Substitutions in a nanobody modelled against a TraR/DksA family regulator

The starting design was a 120-residue nanobody, modelled with all three CDR loops and part of its framework against a TraR/DksA family transcriptional regulator from Pseudonocardia. All structures and binding outcomes described here came from computation, and none was measured.

Target sequence: MPVTTHRPPPQRPGRRPGRRPGRREPDPPQLAGLRAALQAERRFRVEQLAVPPSAAVDPDGTALAEVRAAVLDGARRALTDIDDALAAMRQGRYTRCRGCAGPIPWVLLQAIPRTRLCPACQATAVDDAR

Starting nanobody: QVQLQESGGGLVQAGGSLRLSCAASGSTSKPVLMGWYRQAPGKQRELVAAITGSDVAEYANSVKGRFTISRDNAANTVYLQMNSLKPEDTAVYYCNVFPLDGGGNYNPYWGQGTQVTVSS

Predicted structure:
């Protein structure tokens, strides 16, 4: 969600409070909220990766170790995306898909602020990884 | 893993209406985003409408005012009411869902697609 639903966008010179559904740029308060959400998730992922392995060694070195490795890999991928998203915000390209340069749906950015690909490009990336 | 079942497609004359449904099953958490995409022959898959868990919706400009997305969170089902259909709306319509997994990752799932054909 934007912090509030259906709030009209703020006005800048050369921009009008017209009905621009699918507005490509978040207004400054919306962008600040998304940046804060990204920074909070970034902190969580850094802490997740910083937790040392348990003092008790997994004596089998089997499925538990594989599950832990997968969770940490997910955290590393999330951090990569978070840092890319924060950089995209600084560069004014946050709402653009890294794969096709087209728009990322605004509701997707609100739901998953670290998103760097539109859903179509995400589907292509998953299929290619198979 | 999430399974998606779309229904409600078919053949309709221009100006007619259809209601698409997509039920998501197999997930332990409610999806953070549900939506509809469409793909006409020879074209890229494009957003039609998407809706968050808090009912914030976005629509493609080409369907705004004619299509309405809604969701039933208790049933994990998303709907697309399509009114005033035009031949240009002819496409395979795909349901798309972003569940939140246990690691905080979001991997989208896609339905098999349902054909919508609008005759002039």
């Amino acid at each position: 969600m934007p912090v509030t639903t259906h709030r009209p966008p703020p006005q800048r010179p050369g921009r009008r409070p017209g009905r621009r559904p699918g507005r490509r740029e978040p207004d400054p308060p919306q962008l600040a909220g998304l940046r804060a959400a990204l920074q909070a998730e970034r902190r969580f992922r850094v802490e997740q990766l910083a937790v040392p392995p348990s003092a008790a060694v997994d004596p089998d070195g089997t499925a538990l170790a594989e599950v832990r490795a997968a969770v940490l890999d997910g955290a590393r991928r999330a951090l990569t995306d978070i840092d890319d998203a924060l950089a995209a915000m600084r560069q004014g390209r946050y709402t653009r898909c890294r794969g096709c340069a087209g728009p990322i749906p605004w509701v997707l950015l609100q739901a998953i602020p670290r998103t760097r690909l539109c859903p179509a490009c995400q589907a292509t990336a998953v299929d290619d990884a198979r | 893993q999430v399974q998606l079942q779309e229904s409600g497609g078919g053949l309709v004359q221009a100006g007619g209406s259809l209601r698409l449904s997509c039920a998501a099953s197999g997930s332990t958490s409610k999806p953070v985003l549900m939506g509809w995409y469409r793909q006409a022959p020879g074209k890229q898959r494009e957003l039609v409408a998407a809706i968050t868990g808090s009912d914030v919706a976005e629509y493609a400009n080409s369907v705004k005012g004619r299509f309405t997305i809604s969701r039933d969170n208790a049933a994990n089902t998303v709907y697309l009411q399509m009114n005033s259909l035009k031949p240009e709306d002819t496409a395979v319509y795909y349901c798309n869902v972003f569940p939140l997994d246990g690691g905080g990752n979001y991997n989208p799932y896609w339905g098999q697609g349902t054909q919508v054909t609008v005759s002039s």

Residues are numbered sequentially along each chain, without an antibody numbering scheme. The nanobody covered a largely nonpolar patch running from target P105 to I112 and a nearby helix carrying target P119, Q122 and A123. In CDR1, V32 lay against target A111 and I112, and L33 against target V107 and L108. In CDR2, T52 touched target V107, and E58 hydrogen-bonded to the target backbone at W106 and V107. CDR3 reached from target L108, I112 and R114 across to the helix. From the framework, L47 met target P105, while Y37 and W110 rested on target P119. Each step was compared with the parent sequence, the best design up to that point.

Step 1. G104R+Y106F altered two CDR3 residues: G104, whose backbone hydrogen-bonded to target R114, and Y106, which lay against target I112 and R114. The pair was computed to be unfavorable and was dropped. No reliable pose emerged. An arginine beside target R114 may have been repelled, or the loop may have needed glycine's flexibility, but the two substitutions were not tested separately.

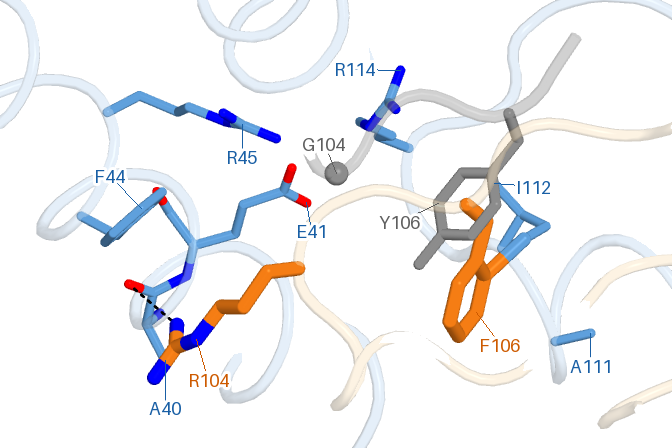
G104R+Y106F near target R45, I112 and R114, with old side chains in gray, new ones in orange and target residues in blue. Only one of the repeated predictions is pictured each time, with dashes for its possible hydrogen bonds; the discussion ignores those that don't recur across predictions.

Step 2. V32A+F98Q replaced the CDR1 valine touching target A111 and I112 and the CDR3 phenylalanine touching target L108, I112, P119 and Q122. This combination was computed to be unfavorable, and the parent sequence stood. The complex could not be modelled with confidence. Both substitutions took nonpolar surface away from target I112, a plausible cause that could not be assigned to either alone.

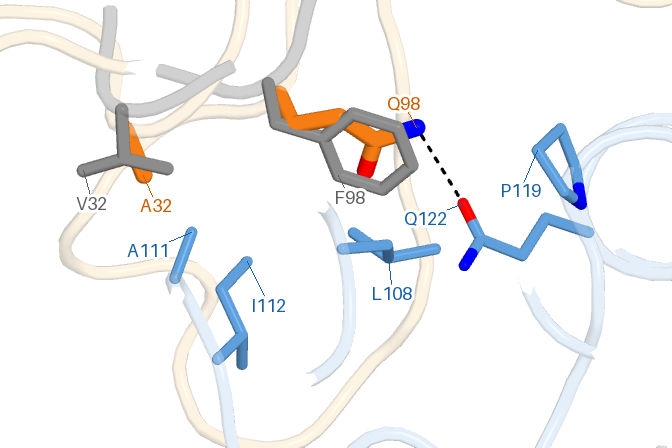
V32A+F98Q with target L108, A111, I112, P119 and Q122.

Step 3. N105E+P108Q changed two CDR3 positions, where N105 had grazed target R114 and P108 had rested on target Q122. The computed effect was favorable, and both entered the parent sequence. E105 formed a salt bridge with target R77, while Q108 lay against target P119 and hydrogen-bonded to its backbone. An acid suits this arginine-rich target, and glutamine can donate a hydrogen bond that proline cannot, so either or both may have contributed.

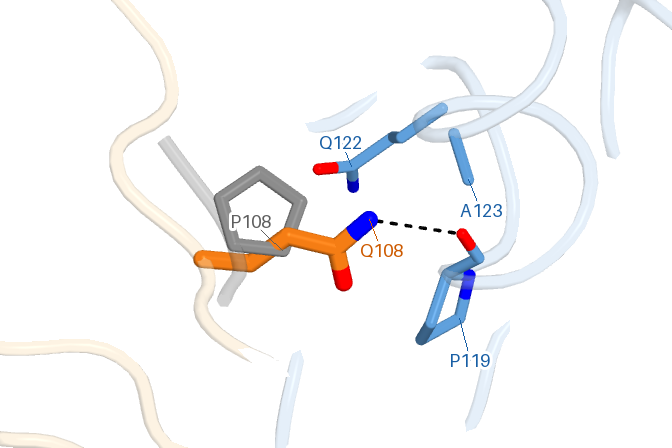
P108Q with target P119, Q122 and A123.

Step 4. G103L added a side chain to a CDR3 glycine that had only brushed target R45. It was computed to be favorable and was carried forward. L103 made light contact with target A70 and V71. Leucine may have covered a little of this nonpolar helix surface or restricted the loop, although so faint a contact left the reason uncertain.

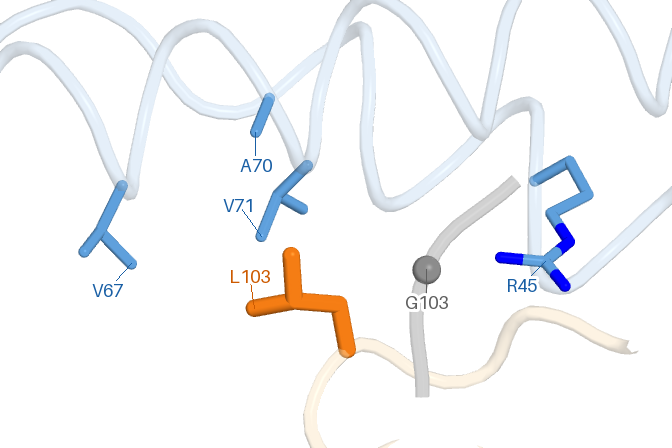
G103L with target R45, V67, A70 and V71.

Step 5. V32I enlarged the CDR1 residue lying against target A111 and I112. The computed outcome was essentially neutral, so valine stayed. Isoleucine touched the same two residues, suggesting that the extra carbon fitted but found nothing useful to cover.

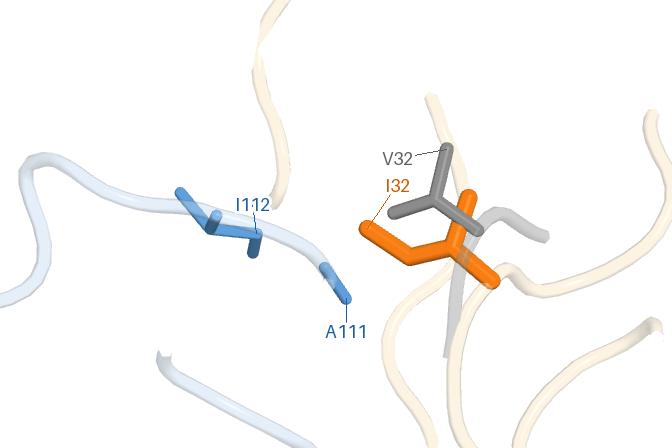
V32I with target A111 and I112.

Step 6. V56K placed a lysine in CDR2, where valine had skimmed target V107 and Q110. The substitution was computed to be unfavorable and was not kept. K56 made the same marginal contacts, which therefore did not explain the result. Added positive charge may have been poorly suited to so basic a target.

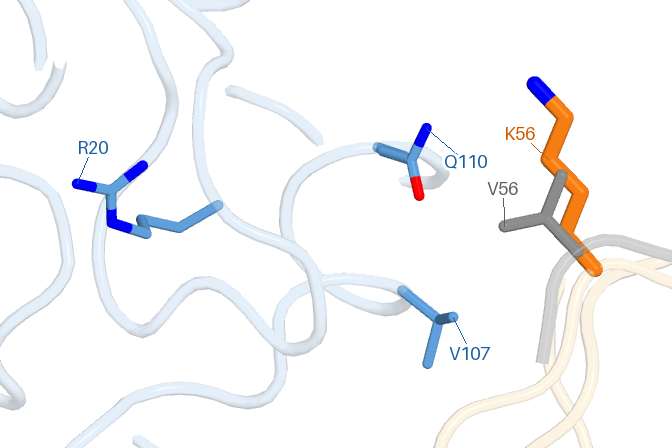
V56K with target R20, V107 and Q110.

Step 7. Y106D exchanged the CDR3 tyrosine, which in this parent sequence leaned on target I112, for a short acid. The computed result was unfavorable, and tyrosine remained. D106 held no consistent contact with the target, and the nanobody shifted. A carboxylate was probably a poor neighbor for isoleucine, since it is costly to strip of water against a nonpolar surface.

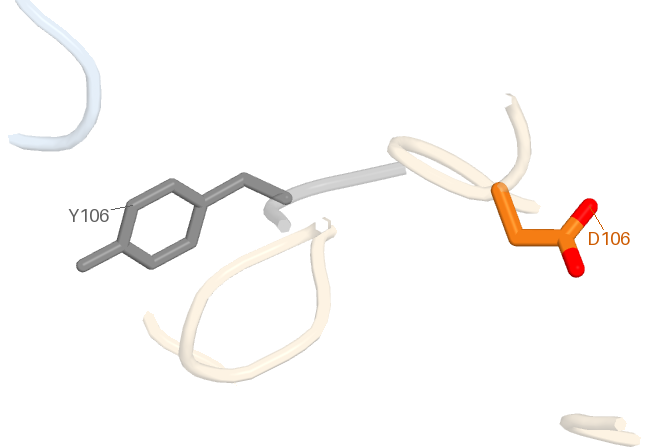
Y106D, with the old nanobody laid onto the new pose and no target residue near enough to draw.

Step 8. F98T+Y106R replaced two CDR3 aromatic residues, F98 against target L108, I112 and P119, and Y106 against target I112. Together they were computed to be strongly unfavorable, and both were discarded. The model gave no dependable pose. A small polar residue and a charged one presumably covered the nonpolar patch poorly, though their separate effects were unknown.

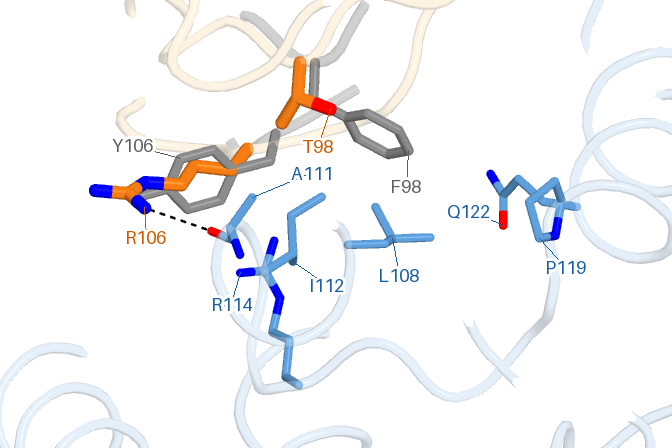
F98T+Y106R with target L108, I112, R114, P119 and Q122.

Step 9. Y106A cut the CDR3 side chain beside target I112 down to a methyl group. It was computed to make little difference, and the parent sequence was unchanged. A106 still reached target I112. Elsewhere, E105 gained a salt bridge with target R45, and F98 lost contact with target P119. The tyrosine ring thus appeared dispensable, which suggested that aspartate's cost in step 7 came from its charge more than its small size.

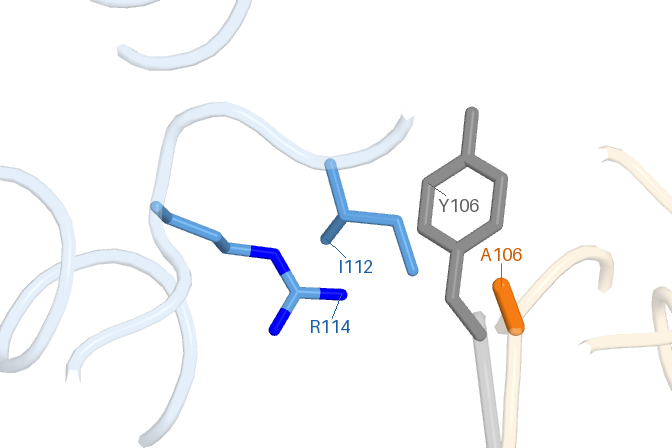
Y106A with target I112 and R114.

Step 10. F98Y+Y106A combined that alanine, next to target I112, with a hydroxyl on the ring that touched target L108, I112 and P119. The pair was computed to be favorable and became part of the parent sequence. Y98 lay against target L108, I112 and Q122 and hydrogen-bonded to Q122, while A106 kept its contact with target I112. Q108 also bonded to target Q122, and E105 paired with target R45. Because Y106A alone had been neutral, the gain probably came from F98Y, at least alongside alanine: tyrosine retained the nonpolar ring while offering glutamine a polar partner.

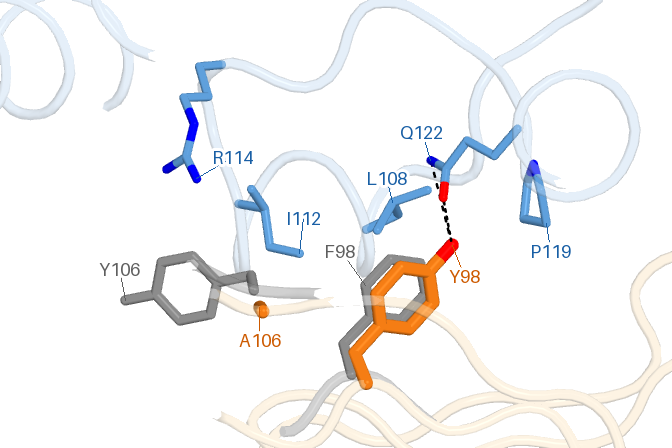
F98Y+Y106A with target L108, I112, R114, P119 and Q122.

Step 11. L103M put an unbranched side chain in place of the CDR3 leucine, which by then rested on target A70. The change was computed to be unfavorable, so leucine was retained. M103 touched both target A70 and V71, but the E105 salt bridge to target R45 and the Q108 hydrogen bond to target Q122 disappeared. Methionine may have repositioned the loop, gaining local contact at the expense of polar ones.

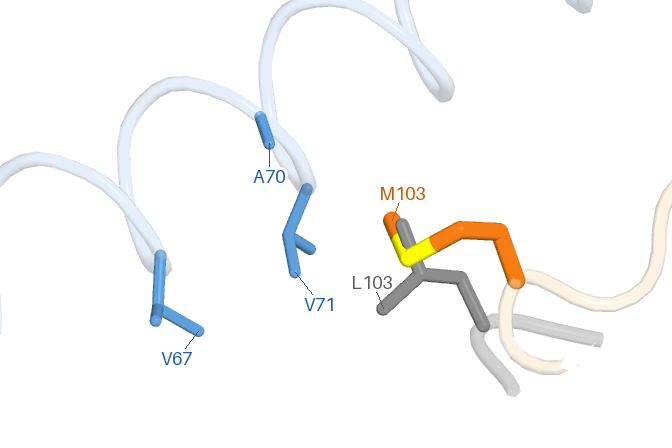
L103M with target V67, A70 and V71.

Step 12. L103W substituted a large aromatic residue for the same leucine on target A70. Its computed effect was unfavorable, and it was set aside. W103 found no stable contact with the target, and Q108 again lost its bond to target Q122. The indole was probably too bulky to settle where leucine had.

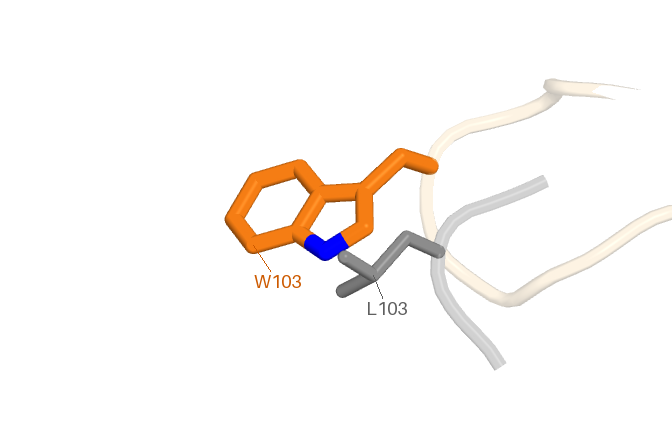
L103W, with the old nanobody laid onto the new pose and no target residue within drawing range.

Step 13. A106P introduced proline at the CDR3 position adjoining target I112. This was computed to be favorable, and the parent sequence took it up. P106 touched the same target residue, so no new partner accounted for the gain. Proline may have stiffened the loop in a suitable shape while remaining small and nonpolar.

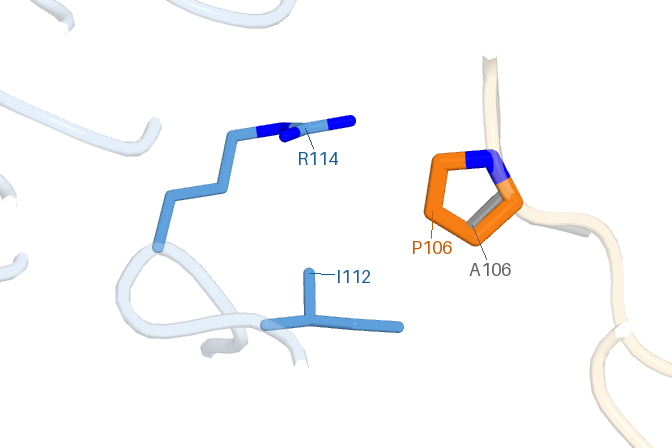
A106P with target I112 and R114.

Step 14. V32L lengthened the CDR1 side chain in contact with target A111 and I112. No appreciable change was computed, and valine was kept. L32 held on to target I112 but not A111. Taken with step 5, this suggested that the position accepted several branched nonpolar residues about equally.

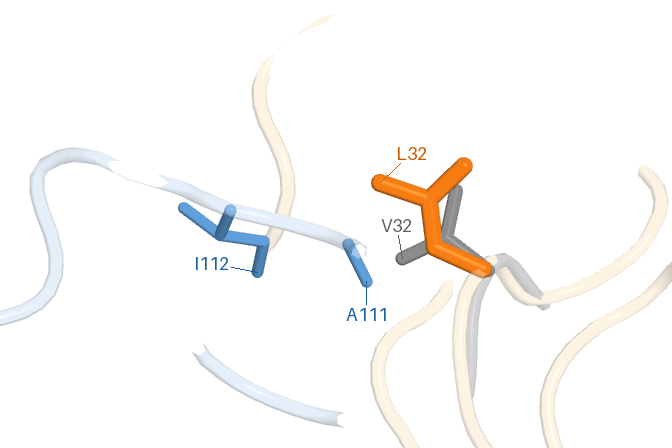
V32L with target A111 and I112.

Step 15. E58V removed the CDR2 glutamate that lay along target P105, W106 and V107 and hydrogen-bonded to the backbone of the latter two. The computed outcome was strongly unfavorable, and glutamate stayed. V58 touched only target V107, and the pose moved. Backbone NH groups at the start of a helix are well served by a carboxylate, so E58 had probably anchored the nanobody in a way valine could not.

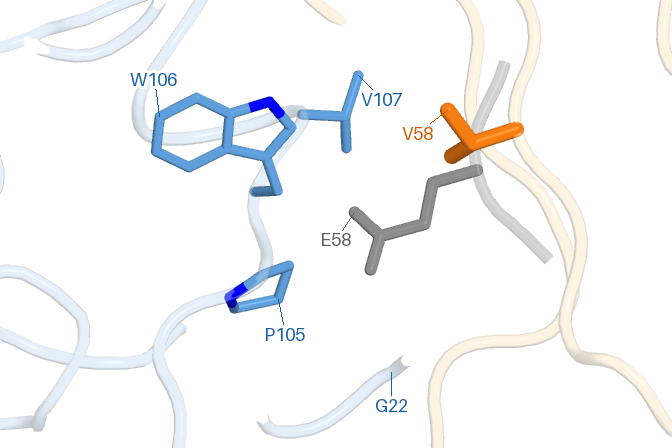
E58V with target G22, P105, W106 and V107.

Step 16. T52V+A57M modified CDR2 at T52, which touched target V107, and A57, which grazed target W106 and V107. The two together were computed to be strongly unfavorable and were not adopted. The nanobody took a different pose, with V52 against target P105, V107 and L108 and M57 making no lasting contact. Loss of the threonine hydroxyl or added bulk next to E58 could have disturbed the loop, but neither was isolated.

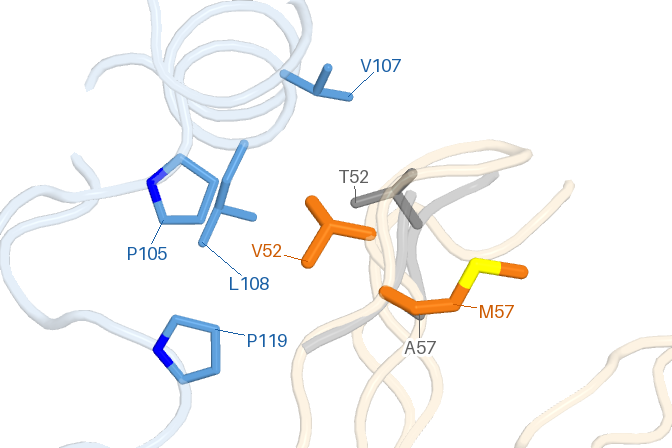
T52V+A57M with target P105, V107, L108 and P119, the old nanobody being laid onto the new pose.

Step 17. Y98L replaced the CDR3 tyrosine that covered target L108, I112 and Q122 and hydrogen-bonded to Q122. It was computed to be strongly unfavorable, leaving tyrosine in place. L98 only skimmed target L108 and I112, the hydrogen bond was gone, and V56 lost contact with target W106. Nonpolar character alone seemed insufficient here, and the reach of an aromatic ring was probably needed.

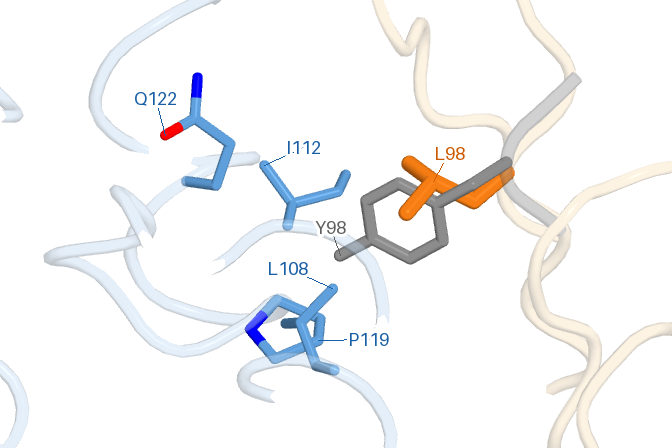
Y98L with target L108, I112, P119 and Q122.

The best design overall came from step 13 and carried F98Y+G103L+N105E+Y106P+P108Q relative to the start, all in CDR3. Its computed binding was far more favorable than that of the starting design, and its interface was predicted with confidence. In that model, E105 formed salt bridges with target R45 and R114.

Final nanobody: QVQLQESGGGLVQAGGSLRLSCAASGSTSKPVLMGWYRQAPGKQRELVAAITGSDVAEYANSVKGRFTISRDNAANTVYLQMNSLKPEDTAVYYCNVYPLDGLGEPNQYWGQGTQVTVSS

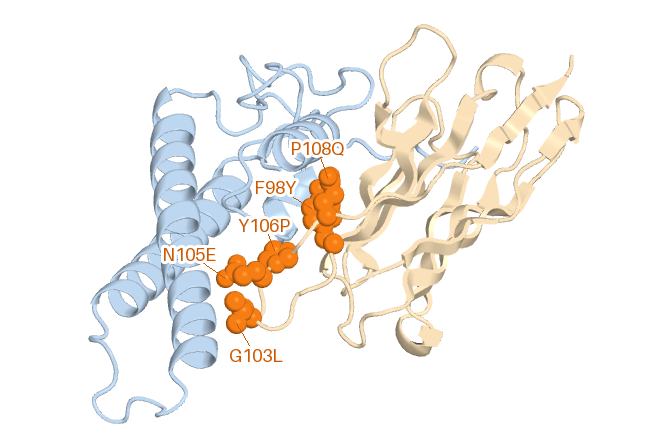
The whole final complex, with the target in pale blue, the nanobody in pale orange and side chains that differ from the start as orange spheres.

For this target, the predictions favored two anchors on the nanobody: a glutamate at 58 bonding to the target backbone at W106 and V107, and an aromatic residue at 98, preferably tyrosine, spanning target L108, I112 and Q122. Around target I112, they favored a small nonpolar residue at nanobody position 106, with proline best, and accepted valine, isoleucine or leucine at 32. Leucine was preferred at 103, facing target A70 and V71. Glutamate at 105, near the target's arginines, and glutamine at 108, bonding to the backbone of target P119, were favored as a pair. Nanobody L33, Y37, L47 and W110 supplied nonpolar contacts in both the starting and final models but were never varied. The predictions argued against valine at 58, leucine at 98, aspartate at 106, lysine at 56, and methionine or tryptophan at 103. They also disfavored T52V+A57M and the pairs that put a small or polar residue at 98 or an arginine into CDR3.